# Side-chain changes in a minibinder against a PUA RNA-binding domain-containing protein

## Sequences and binding site

The target is a PUA RNA-binding domain-containing protein from Sordariomyceta, possibly a single domain of it: MGDDKTQEWMNKLAGKTLGDEPSSETSFCKRDLPQQTRVIEPGMMVTKDFNPDRLNVHVKEDGTVSHVSHG

The starting design is an 89-residue minibinder: DNEKEEEKEAREFSNTLSSVLNKKYGISKKQKKLVFEFMKDFVRSVKSKKHRKSAFKDFLKSEKLIEKMWKKLKNGEKPKLSEFFVVNQ

Here is the predicted structure of the unmutated complex.
């Protein structure tokens, strides 16, 4: 199943850090994320639920976005 | 010191969750004790205060997880972390 919305967000976020400053080539402003977003760090415990409208933003230890999903 | 801080945080989470459950379903003193034990396990399992707050917020927002917790408590079962959370790799 293709998920064009997930791919769009992956294109916007991949390889960037999340921060409070305006978005740039190297960072993305957290305020511009969808209202239903959770940021997931390595080893983080997250709820065992599925929410198709929620964007999951996975970050690496160095703070850069590795991938995203909806659920 | 760290253990006392963890128990205080677990109590705060437990009070919040028990309040939500009590408002929706009504829960007994025995069931509130089970919620407290669950939140102690939660705090002990998640080292980051930031991660605790994030996971707990998502838990409270999930109507399905709240109902699942109620069903465990109604049946006299001890809720376990693995029924409600997963460690993301």
């Amino acid at each position: 199943m293709g998920d064009d919305k997930t791919q769009e967000w992956m294109n916007k976020l991949a390889g960037k850090t999340l921060g409070d400053e305006p978005s740039s080539e190297t960072s993305f402003c957290k305020r511009d994320l969808p209202q239903q977003t959770r940021v997931i760090e390595p080893g983080m415990m997250v709820t065992k639920d599925f929410n198709p409208d929620r964007l999951n933003v996975h970050v690496k230890e160095d703070g850069t976005v590795s991938h995203v999903s909806h659920g | 010191d760290n253990e006392k801080e963890e128990e205080k945080e677990a109590r705060e989470f437990s009070n919040t969750l028990s309040s939500v459950l009590n408002k929706k379903y009504g829960i007994s003193k025995k069931q509130k004790k089970l919620v407290f034990e669950f939140m102690k396990d939660f705090v002990r399992s998640v080292k980051s205060k930031k991660h605790r707050k994030s996971a707990f917020k998502d838990f409270l927002k999930s109507e399905k997880l709240i109902e699942k917790m109620w069903k465990k408590l109604k049946n006299g079962e001890k809720p376990k972390l693995s029924e409600f959370f997963v460690v993301n790799q």

The site comprises target R38, I40, G43 to T47 and H58 in strands, and E41, P42, K48 and D49 in loops. All structures here are computed, and outcomes reflect predicted interface scores, not measured affinities.

In the starting model, binder S82, F84, V86 and N88 form a row of hydrogen bonds, mostly backbone to backbone, with target K48, V46, M44 and G43. Binder F42, V46 and F85 rest against target M45. From helix 3, binder K50 and H51 engage target E41, and binder D58 pairs with target R38. Binder L65, in helix 4, lies over target T47 and D49.

Each variant is compared with the parent sequence, meaning the best design so far. Changes always refer to binder residues.

## The binder strand and its neighbouring helices

The first variant combines A55N, L65Y and F84Q, and its computed binding goes down sharply. In the parent sequence, A55 in helix 3 grazes target M45 and T47, L65 covers target T47 and D49, and loop residue F84 bonds through its backbone to target K48. The variant has no reliable docked structure. Larger side chains at 55 and 65 could crowd the surface around target T47, but no single change can be blamed.

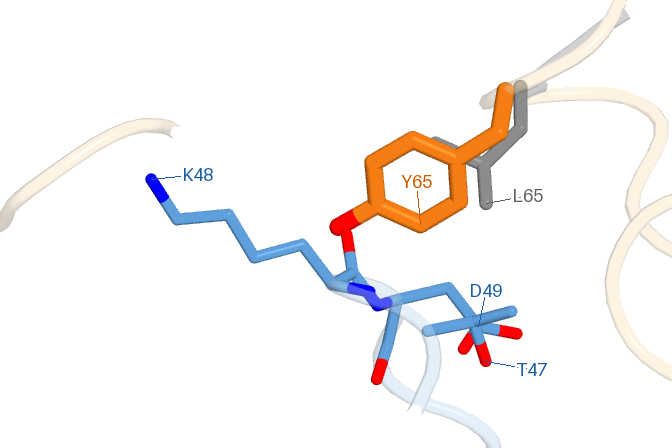
L65Y near target T47, K48 and D49, overlaid on the parent pose, with the old side chain gray, the new one orange and target residues blue. In every panel, a dashed line is a polar contact in that particular model; the text goes by what most predictions agree on, which may be fewer bonds.

S62L, in the loop between helices 3 and 4, is inferior by the score. The serine only brushes target D49, whereas leucine packs against both T47 and D49. Meanwhile, binder D58 loses its salt bridge to target R38 and its contact with T47, and binder L65 leaves target D49. The added bulk appears to displace its neighbours, costing more than it gains.

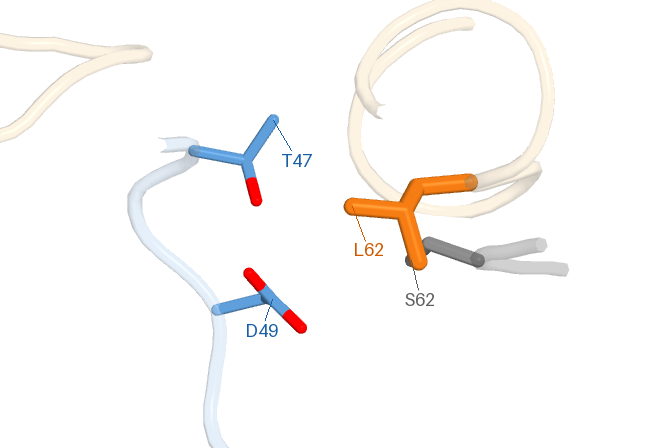
S62L beside target T47 and D49.

With L65N, V86W and N88D together, predicted binding is much weaker. Besides shortening the side chain over target T47, this set alters the strand, where V86 pairs with target V46 and leans on K48. N88 normally packs against target I40 and hydrogen-bonds to H58 and to the backbone of G43 and M44. No dependable pose emerges, so crowding by tryptophan and the cost of burying an aspartate remain conjectures.

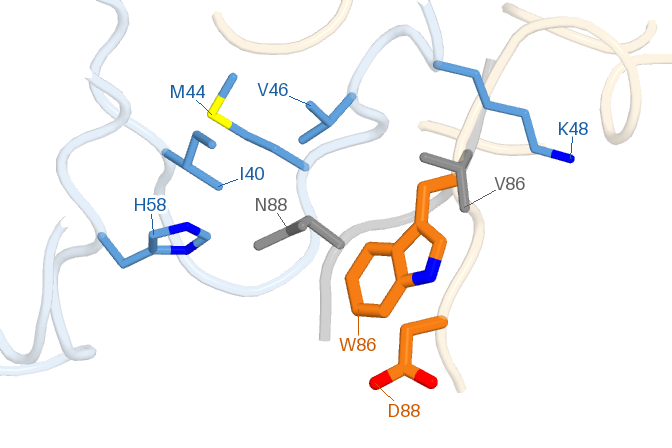
V86W and N88D with target I40, M44, V46, K48 and H58.

A variant carrying H51L, F85T and N88Y is far inferior by the score. Leucine cannot reproduce the hydrogen bond from H51 to target E41, threonine offers much less surface than F85 lays across target M45, V46 and T47, and tyrosine needs more room than N88. Any of these might contribute, and the model cannot place the binder with confidence.

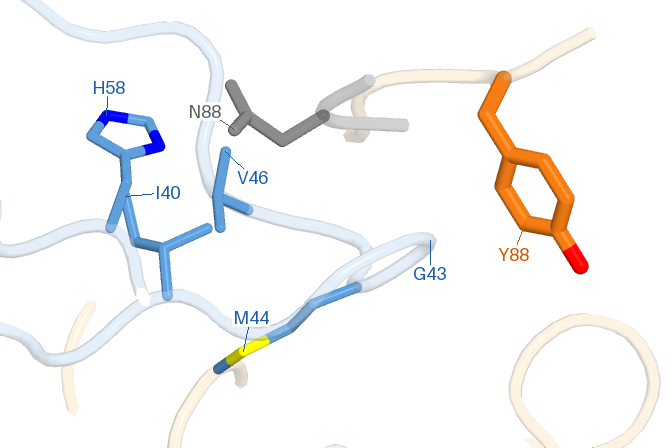
N88Y overlaid on the parent pose, among target I40, G43, M44, V46 and H58.

Combining L65Y, F84M and N88Q also lowers computed binding greatly, and leaves the pose uncertain. The bond from F84 to target K48 uses the backbone, which methionine retains. That points tentatively to the bulkier ring at 65, or to the longer amide at 88, which may not fit beside target I40 and H58.

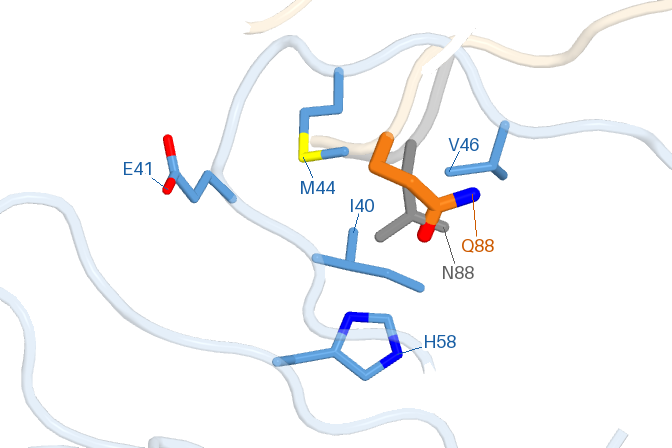
N88Q near target I40, E41, M44, V46 and H58.

For F59W with F85I, predicted binding is far weaker. F59, in helix 3, makes only glancing contact with target T47, against which F85 also packs. A larger ring at 59 and a β-branched residue at 85 could disturb this shared region, although there is no trustworthy complex in which to check.

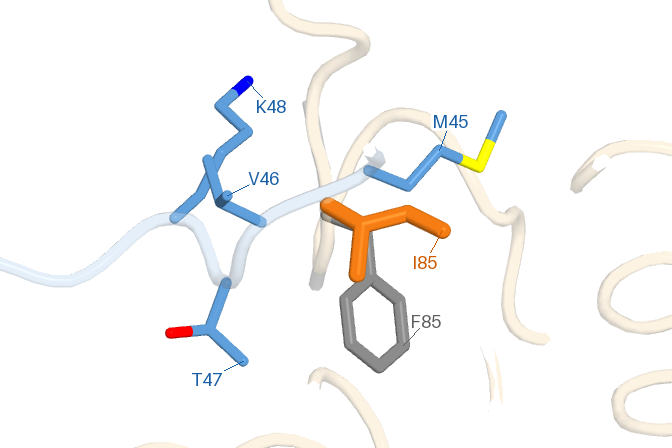
F85I facing target M45, V46, T47 and K48.

D58S, F85I and N88Y together give a large fall in computed binding, again without a well-defined pose. Serine removes the charge that pairs with target R38, while the strand changes alter the side chains facing target M45 and I40. Both F85I and N88Y have now failed in different combinations, which casts suspicion on them without isolating either.

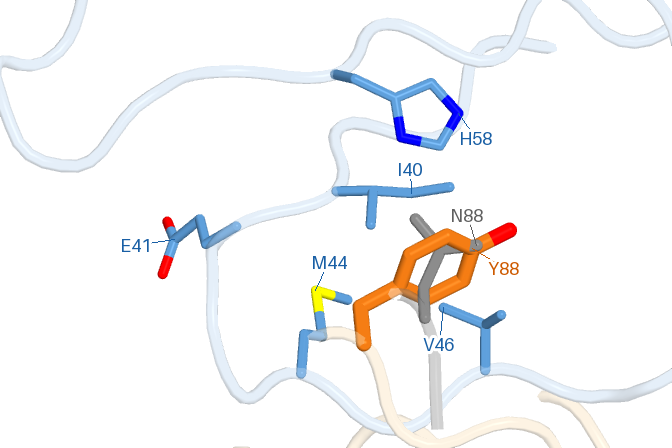
N88Y with target I40, E41, M44, V46 and H58.

The set D58N, S82G and F85Y proves greatly inferior by the score. Asparagine cannot form the salt bridge to target R38, glycine may loosen the loop that bonds to target K48, and tyrosine adds a hydroxyl to the ring lying across target M45 to T47. These are inferences from the parent sequence, since the variant does not dock convincingly.

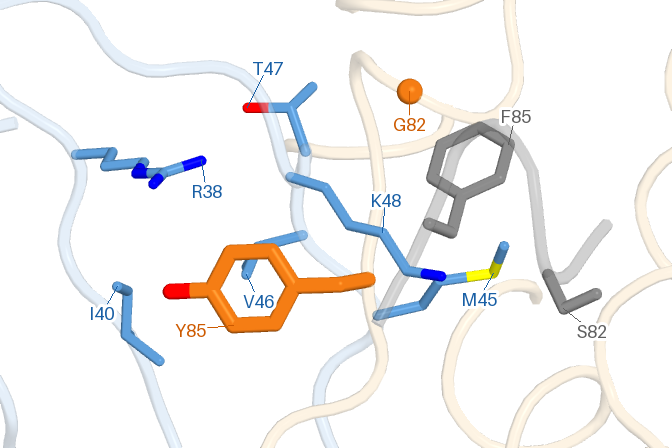
F85Y and S82G with target R38, I40, M45, V46, T47 and K48.

## Contacts around target M45 and D49

Predicted binding is weaker with F42D, H51P and L65R. In helix 2, aspartate all but loses the contact F42 makes with target M45, and proline at 51 gives up both the hydrogen bond to target E41 and the packing on E41 and M44. R65 stays against target T47 and adds a salt bridge to D49.

The rest of the interface shifts. Binder S48 bonds to the backbone of target G43, binder K50 and R52 reach target M44 and M45 respectively, and binder D58 loses its salt bridge to target R38. The new contacts apparently do not repay the losses.

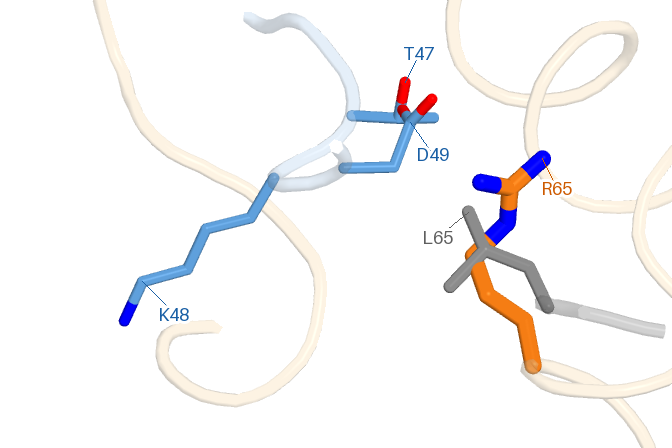
L65R beside target T47, K48 and D49.

V87I leaves computed binding essentially unchanged. This strand position keeps its contact with target G43 and extends to M45, while binder S62 settles against target D49. A little more hydrophobic surface here is tolerated without clear benefit, and the change is not kept.

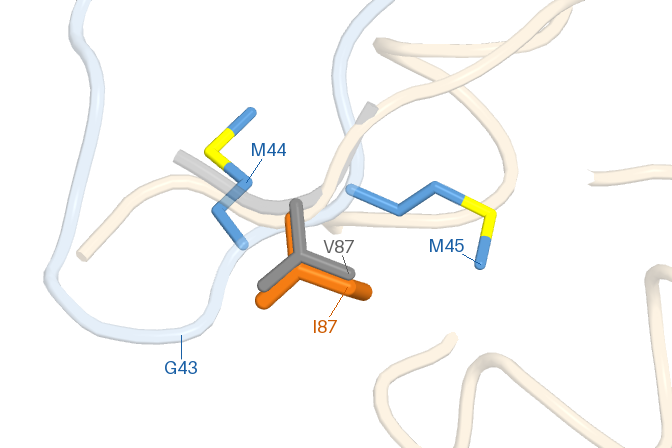
V87I next to target G43, M44 and M45.

K64S, in helix 4, is superior by the score and enters the parent sequence. The lysine has no stable contact with the target, and the serine only skims target D49. The main difference lies nearby, where binder S62 now hydrogen-bonds to D49 and packs against it, although binder H51 stops packing on target E41. Removing a long side chain may let the loop sit closer, an indirect gain that outweighs losing a positive charge near an acid.

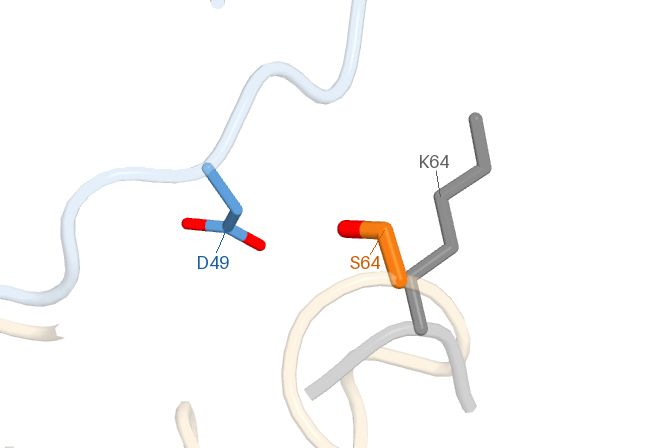
K64S near target D49.

When S64R, E83Q and F85L are introduced, computed binding goes down. R64 finds no lasting partner, and the hydrogen bond from binder S62 to target D49 disappears, consistent with a preference for a small residue at 64. Loop position 83 remains marginal to target K48. L85 keeps target M45 and T47 but not V46, while binder H51 and V87 gain packing on target E41 and M45 respectively. The reversal at 64 is a plausible cause, but is not isolated.

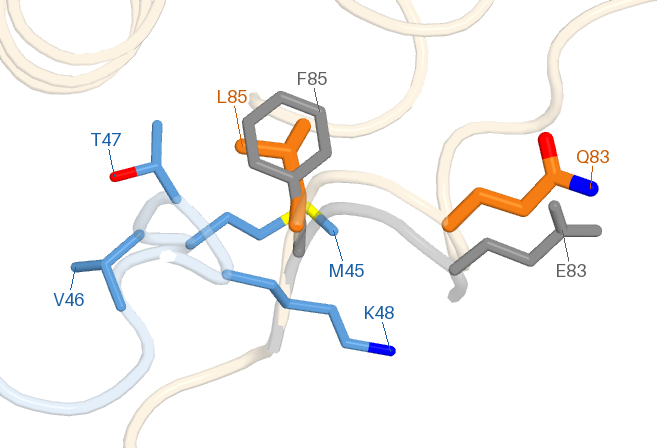
F85L and E83Q with target M45, V46, T47 and K48.

The variant with S62W, S82Y and V86L is inferior by the score. Y82 and L86 preserve the earlier contacts with target K48 and V46, and binder V87 gains contact with target M45. W62 still lies against target D49 but no longer hydrogen-bonds to it. Taken with S62L, this suggests that position 62 suits a small polar side chain.

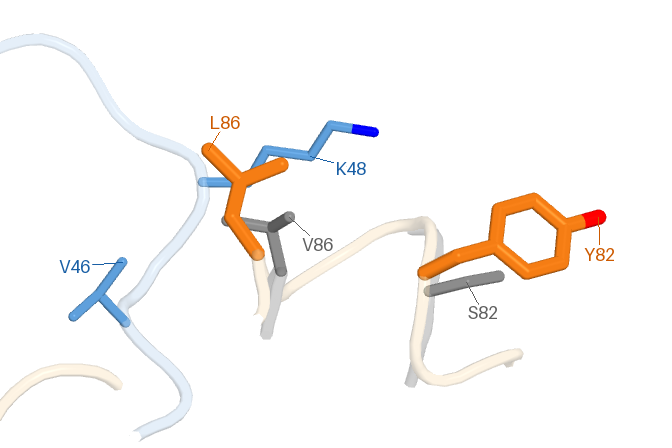
V86L and S82Y beside target V46 and K48.

## The target's E41 loop and adjoining strand

With N2L and K50R, predicted binding is stronger, and both changes are carried forward. Position 2 has no persistent target contact as either residue, and R50 keeps the lysine's salt bridge to target E41. A guanidinium group may pair better with the carboxylate, but the contacts do not explain the gain or show which change supplies it.

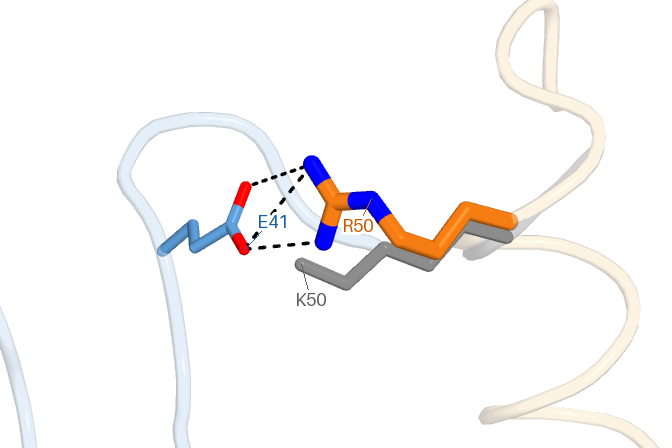
K50R opposite target E41.

F84M alone scores about level with the parent sequence and is not adopted. The backbone bond to target K48 persists, and binder L65 gains contact with K48. This fits a position that works through its main chain, and makes F84M an unlikely cause of the earlier failure with L65Y and N88Q.

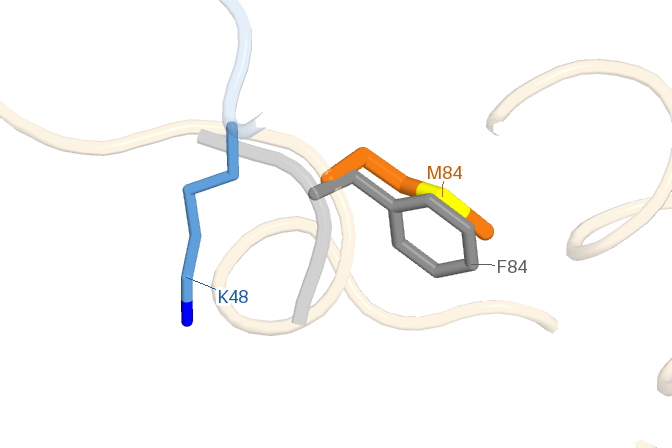
F84M beside target K48.

Computed binding goes up with H51Y, F85L and V87R, all of which are retained. Y51 keeps the hydrogen bond to target E41 and broadens its packing from M44 alone to E41, G43 and M44. R87 adds a hydrogen bond to the backbone of target G43 and packs against M45 as well as G43. L85, by contrast, retains only target T47. The gains at 51 and 87 probably offset the smaller footprint at 85, though their separate contributions are unknown.

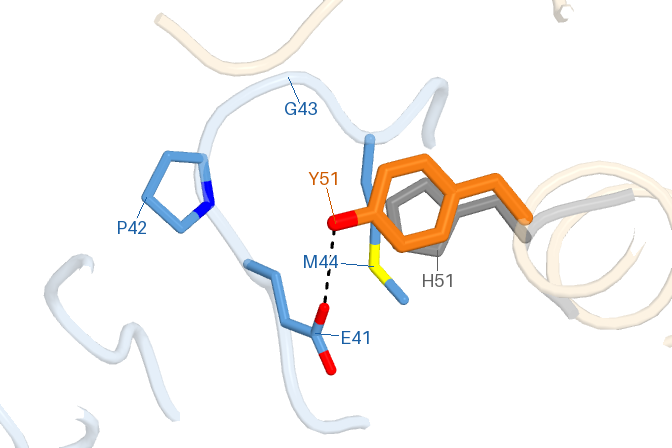
H51Y with target E41, P42, G43 and M44.

## The complete interface

The best design carries N2L, K50R, H51Y, K64S, F85L and V87R: DLEKEEEKEAREFSNTLSSVLNKKYGISKKQKKLVFEFMKDFVRSVKSKRYRKSAFKDFLKSESLIEKMWKKLKNGEKPKLSEFLVRNQ

It is far superior to the starting design by the score, and its interface is predicted with confidence. The strand pairing persists. Binder N88 now bonds to the backbone of target E41 and no longer to H58, and binder V46 and R87 provide the packing on target M45.

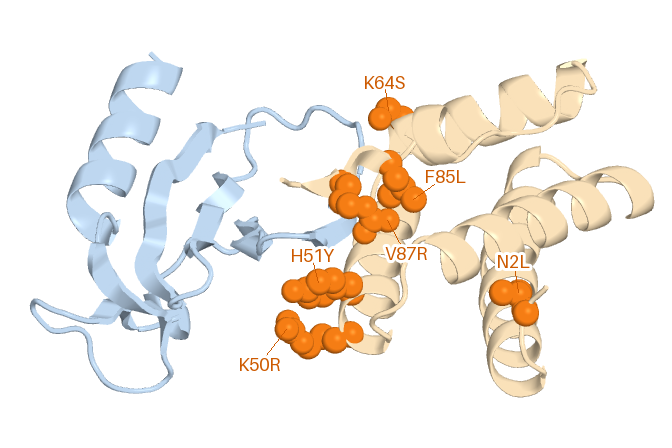
The final complex, with the target pale blue, the binder pale orange and side chains that differ from the start as orange spheres.

## What the target asks of a binder

The predictions favor a binder whose backbone, from positions 82 to 88, runs along target K48, V46, M44 and G43. Valine at 86 and asparagine at 88 are the safest choices, since every variant replacing them fares worse, though always alongside other changes. Position 84 accepts methionine. Position 85 accommodates phenylalanine or leucine against target T47, whereas threonine, isoleucine and tyrosine appear only in variants without a reliable pose.

Around target E41 and G43, the models favor a positive charge at binder position 50, a hydrogen-bonding aromatic ring at 51, and a long hydrogen-bond donor at 87 that also covers target M45. At the other end, they favor aspartate at 58 opposite target R38, leucine at 65 over target T47, and serines at 62 and 64 beside target D49.

They disfavor bulk at 62, long basic side chains at 64, and new contacts gained at the expense of the salt bridge to target R38 or the hydrogen bonds to target E41 and D49.